# Design review: a nanobody against a bacterial nucleotidyltransferase domain protein

Target sequence: MPINEEILKIKDIILNSVDCERIYLFGSYAYGTPTADSDYDFYVVLKDDFPEKPIIAMEMINRSLMNFNTRMPIDVLANYKNRFEYRSSQPTIERKINKEGILLYG

Starting nanobody: QVQLQESGGGLVQAGGSLRLSCKASGITSSVDTFTWYRQAPGKERELVALITILGTKYTVDSVKGRFTISRDNVQNTVYLEMNNLKPEDTAVYYCNAELWDEPVEYWGQGTQVTVSS

Both chains are numbered sequentially, without an antibody numbering scheme. The site includes the target's hydrophobic I55, M58, L77 and I93 and its basic R83, R87 and R95. The nanobody's CDR2 lies against I55, M58 and L77, its CDR3 meets R83 and R87, and its framework covers the target's P91 to I93. All mutations are in the nanobody.

Every structure and effect on binding here is a computed prediction, not a measurement.

## Round 1: Y58S

Y58S replaces a CDR2 tyrosine that rests against the target's F26, D41 and I93. After this mutation, predicted affinity is far lower, and the starting design stays. No reliable binding pose emerges. Serine is probably too small and polar to cover this partly hydrophobic surface.

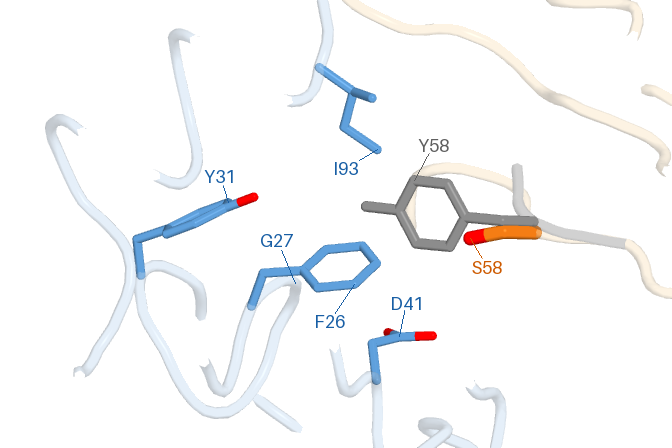
Y58S, with the old side chain in gray, the new one in orange and target residues, including F26, D41 and I93, in blue. The close-ups each come from a single predicted structure, whose polar contacts are dashed; the text goes by what most predictions agree on, which may be fewer bonds.

## Round 2: Y58V/E105D

Y58V changes the same tyrosine, while E105D shortens a CDR3 acid paired with the target's R87. Carrying both, the modelled complex appears more stable than the starting one, and the pair is kept. V58 touches the target's D75, D105 forms salt bridges with both R83 and R87, and the nanobody's W107 reaches the target's T92. Neither mutation can be credited alone, but position 58 evidently need not be aromatic.

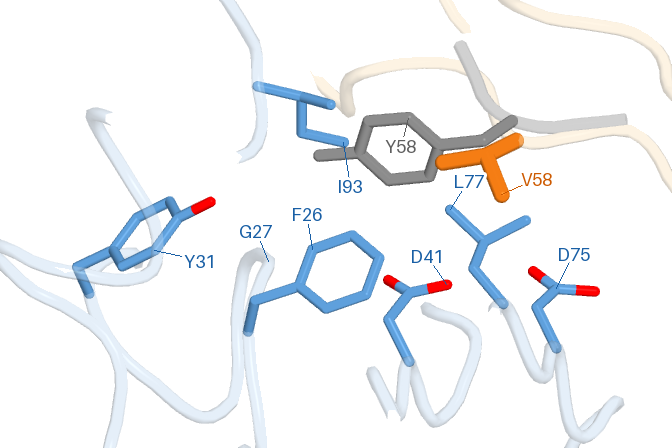
Y58V among target residues including F26, D41, D75 and I93.

## Round 3: L50N/P103S

In CDR2, L50 leans on the target's L77; in CDR3, the backbone of P103 hydrogen-bonds to the target's R83. With L50N/P103S, predicted binding goes down, and both are dropped. S103 retains the backbone bond, whereas N50 only grazes L77. Lost hydrophobic contact is the likelier cause, though the serine may contribute.

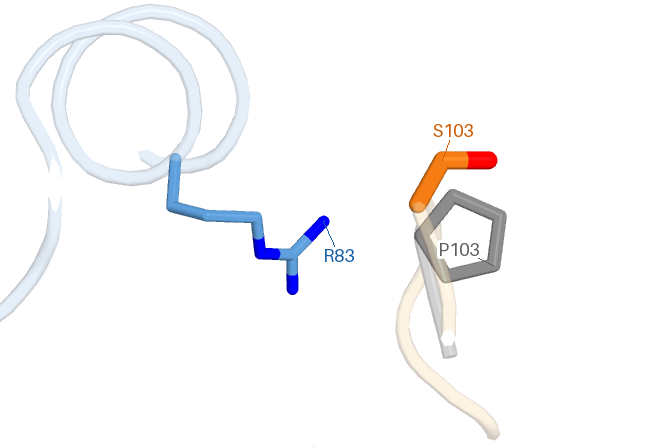
P103S beside the target's R83.

## Round 4: I53V

I53V trims a CDR2 side chain that touches the target's I55. Afterwards, predicted affinity is about the same, so I53 stays. Valine still reaches I55, suggesting that the extra carbon adds little.

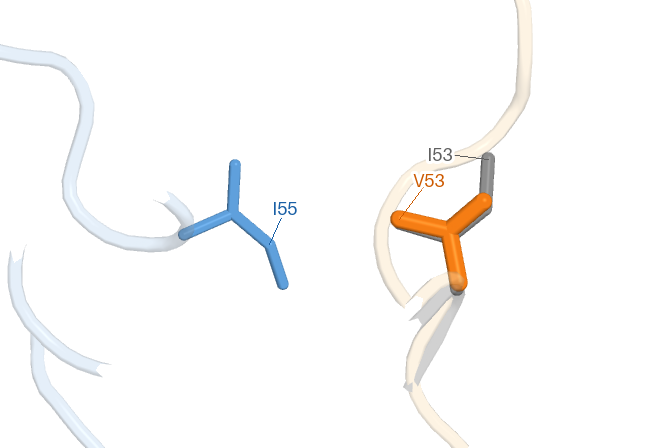
I53V beside the target's I55.

## Round 5: V104E

V104E puts an acid in CDR3 where valine lies against the target's Y86. Carrying it, the modelled complex appears more stable than the best design so far, and E104 is kept. Glutamate maintains the Y86 contact. Elsewhere, the nanobody's E44 gains contact with the target's P91 and its L54 with M58, while its W107 leaves T92. Negative charge may suit the nearby target arginines, although E104 forms no salt bridge.

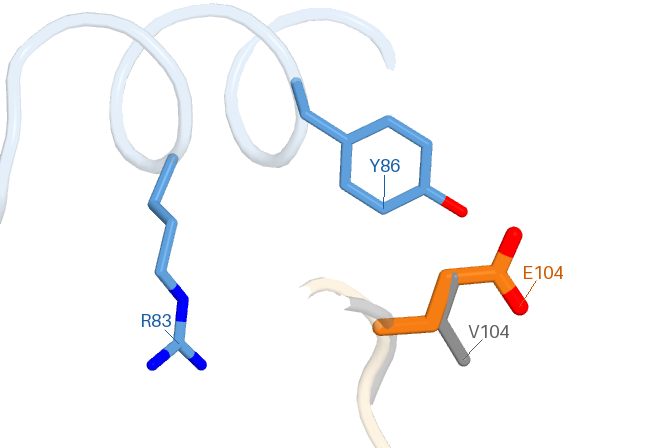
V104E with the target's R83 and Y86.

## Round 6: T52E/E104D

T52 in CDR2 just brushes the target's I55 and L77, and E104 rests on its Y86. With T52E/E104D, predicted binding falls steeply, and both are discarded. The nanobody no longer adopts a dependable pose. A carboxylate beside hydrophobic residues is probably costly at 52, but the shorter acid at 104 could share the blame.

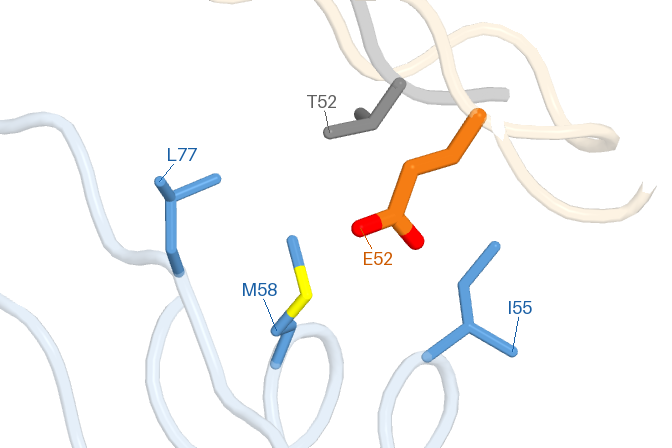
T52E with the target's I55, M58 and L77.

## Round 7: L50K

L50K places a positive charge at the leucine touching the target's L77. After it, predicted affinity is lower, and L50 stays. Lysine still meets L77 but sits close to the target's R87, where repulsion is likely. The nanobody's D32 gains a salt bridge to the target's K53, while its E44 loses P91 and R95. Together with round 3, this suggests that position 50 prefers a nonpolar side chain.

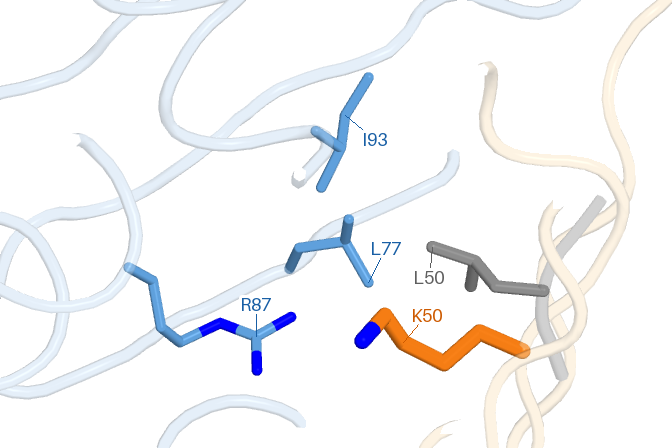
L50K with the target's L77, R87 and I93.

## Round 8: K57H/E104F

K57 in CDR2 hardly reaches the target's D75, while E104 contacts its Y86. Carrying K57H/E104F, the modelled complex appears less stable than the best design so far, and neither is kept. H57 remains peripheral, F104 only skims Y86, and the nanobody's E44 again loses the target's P91 and R95. Losing the acid at 104 would fit round 5, but that effect is not isolated.

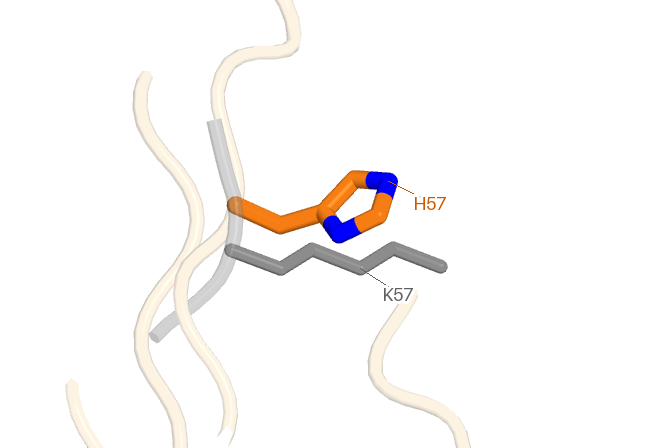
K57H, with no target residue close enough to be drawn.

## Round 9: W100Y

W100Y shrinks a CDR3 aromatic that lies against the target's K53. With it, predicted binding rises sharply, and Y100 is carried forward. Tyrosine touches both K53 and I55 of the target, and the nanobody's D32 now meets I55 too, although its E98 loses a salt bridge to R83. The smaller ring may let the loops settle more closely around I55.

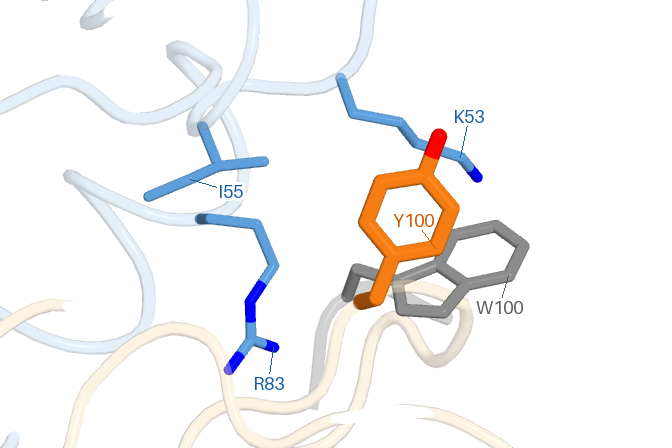
W100Y with the target's K53, I55 and R83.

## Round 10: E98H

E98H removes a CDR3 acid that hydrogen-bonds to the target's N79 and forms a salt bridge with R87, yet sits near the like-charged E94. After it, predicted affinity is much lower, and E98 stays. Histidine hydrogen-bonds to N79 and R87, but the salt bridge is gone. The nanobody's Y100 shifts and its P103 loses the bond to R83. Pairing with R87 apparently outweighs any repulsion from E94.

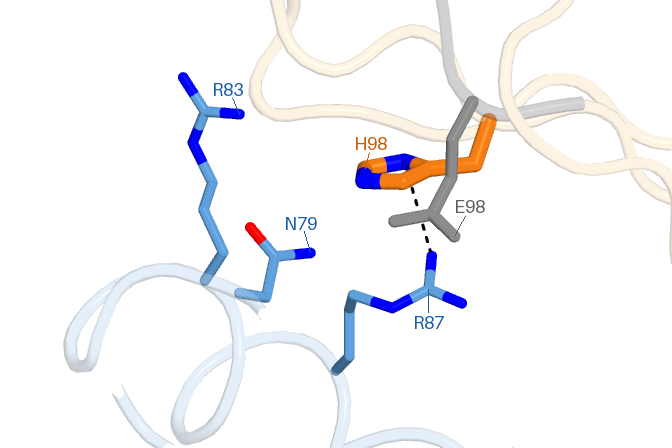
E98H with the target's N79, R83 and R87.

## Round 11: L54I

L54I moves the branch point of a CDR2 side chain nestled against the target's I55, M58 and E59. Carrying it, the modelled complex appears about as stable as the best design so far, so L54 stays. Isoleucine reaches the same residues, suggesting that exact shape matters little at this size.

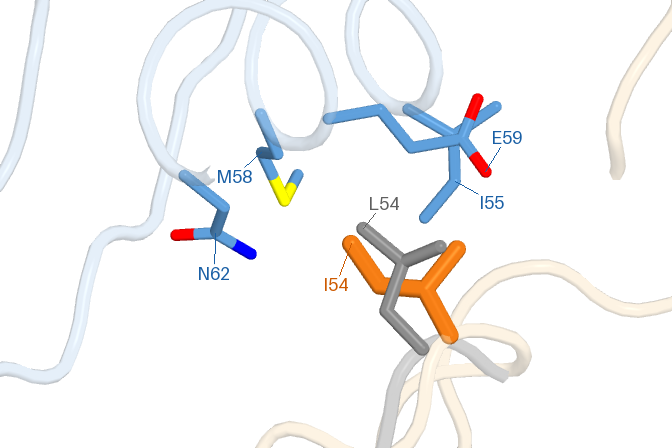
L54I with the target's I55, M58, E59 and N62.

## Round 12: E104I/D105N

E104 now sits at the fringe of the target's R83, and D105 pairs with R83 and R87. With E104I/D105N, predicted binding drops heavily, and both are rejected. I104 touches the target's Y86, and N105 contacts R87 and hydrogen-bonds to Q90, but the salt bridges from 105 disappear. The nanobody's E44 and P103 also lose their contacts, while its K64 gains a salt bridge to the target's D39. Removing negative charge beside the arginines is the probable cause, though the mutations cannot be separated.

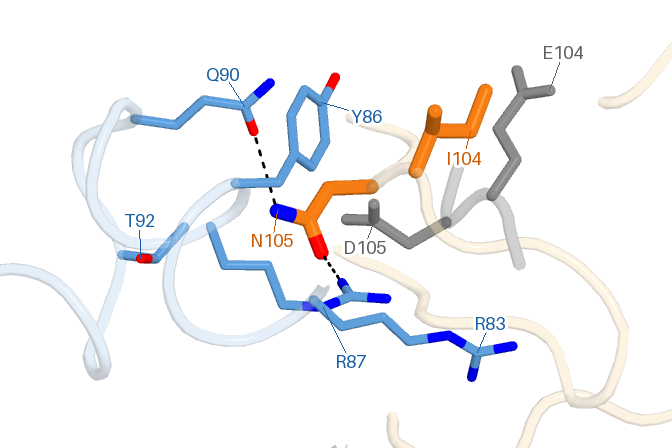
E104I/D105N among target residues including R83, Y86, R87 and Q90.

## Round 13: L54A

L54A cuts the leucine against the target's I55, M58 and E59 down to a methyl group. After it, predicted affinity is far lower, and L54 stays. Alanine makes no lasting contact with the target. Since isoleucine is tolerated, this helix seems to need hydrophobic bulk.

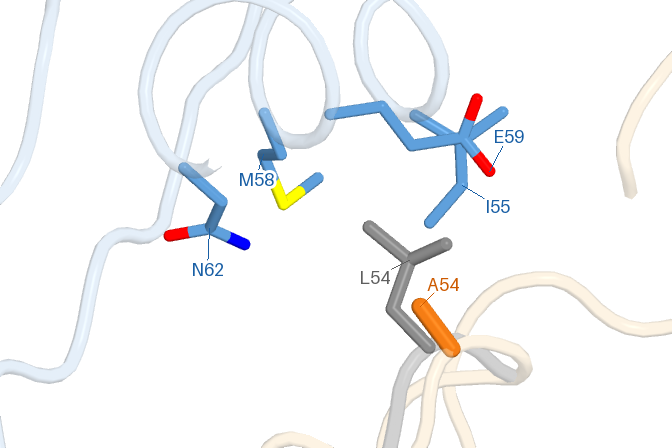
L54A with the target's I55, M58, E59 and N62.

## Round 14: I53Y

I53Y introduces a ring at the isoleucine touching the target's I55. Carrying it, the modelled complex appears roughly as stable as the best design so far, and I53 stays. Tyrosine scarcely reaches I55, so this contact probably contributes little.

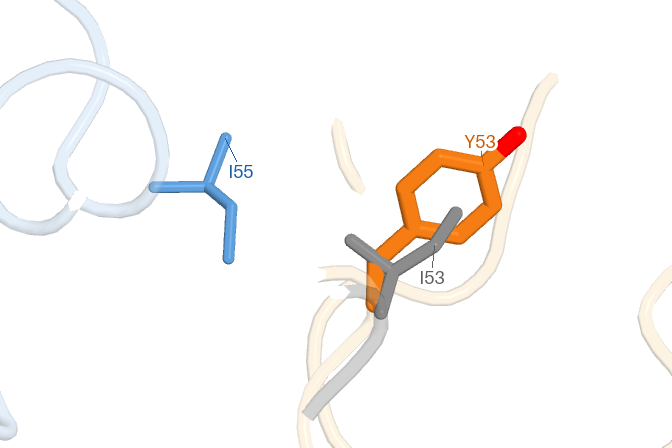
I53Y beside the target's I55.

## Round 15: Y100M

Y100M swaps the ring against the target's K53 and I55 for a flexible chain. With it, predicted binding goes down, and Y100 stays. Methionine touches the same residues, but the nanobody's D32 loses I55. Tyrosine may offer a fit that neither methionine nor the larger tryptophan matches.

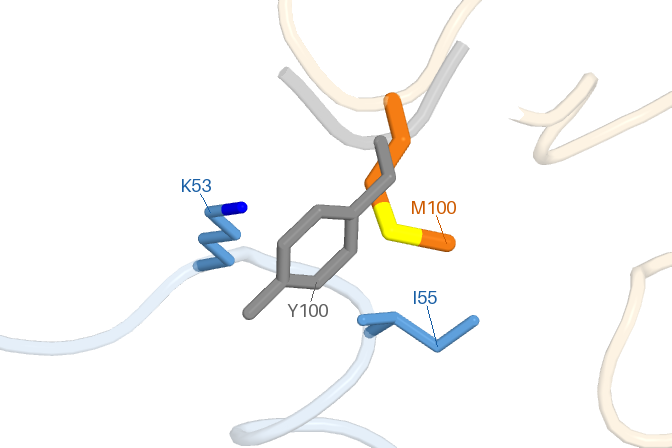
Y100M with the target's K53 and I55.

## Round 16: P103G

P103G frees the backbone that hydrogen-bonds to the target's R83. After it, predicted affinity is essentially unchanged, so P103 stays. Glycine preserves the bond, as serine did, so proline's ring seems dispensable. The nanobody's N96 gains a hydrogen bond to R87, its Y100 moves from the target's K53 toward P54 and M58, and its D32 leaves I55.

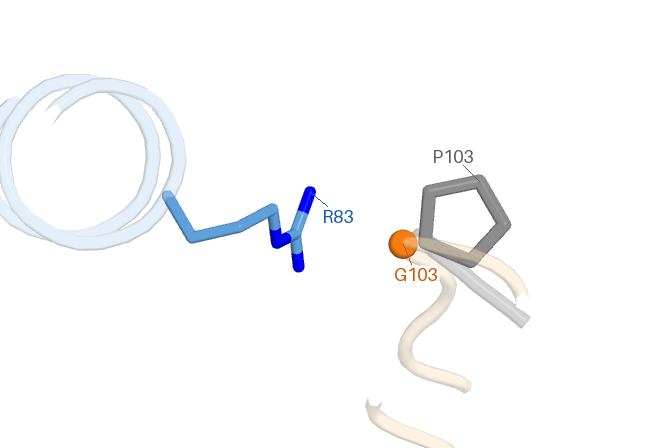
P103G beside the target's R83.

## The final design

The best design overall comes from round 9 and carries Y58V/W100Y/V104E/E105D. It is predicted to bind far better than the start, with a confidently modelled interface.

Final nanobody: QVQLQESGGGLVQAGGSLRLSCKASGITSSVDTFTWYRQAPGKERELVALITILGTKVTVDSVKGRFTISRDNVQNTVYLEMNNLKPEDTAVYYCNAELYDEPEDYWGQGTQVTVSS

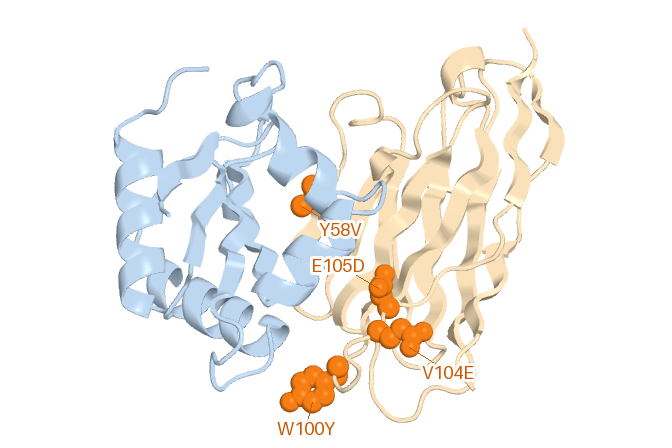
The final complex, with the target in pale blue, the nanobody in pale orange and side chains that differ from the start as orange spheres.

## What this target wants

The predictions favor an acidic CDR3 facing the target's R83 and R87, with glutamate at nanobody positions 98 and 104 and aspartate at 105. The evidence for D105 comes only from paired mutations. At 100, beside the target's K53 and I55, they favor tyrosine over tryptophan or methionine.

In CDR2, they favor leucine or isoleucine at 54 against the target's I55 and M58, leucine at 50 against L77, and a side chain with nonpolar surface, such as valine, at 58 near F26. Positions 53 and 103 look tolerant. The nanobody's framework residues Y37, E44, R45 and L47 cover the target's P91 to I93, with E44 also pairing with R95, but none is tested by mutation.

The predictions argue against alanine at 54, serine at 58, lysine at 50 and removing the CDR3 acids. Less certainly, they also disfavor asparagine at 50 and an acid at 52.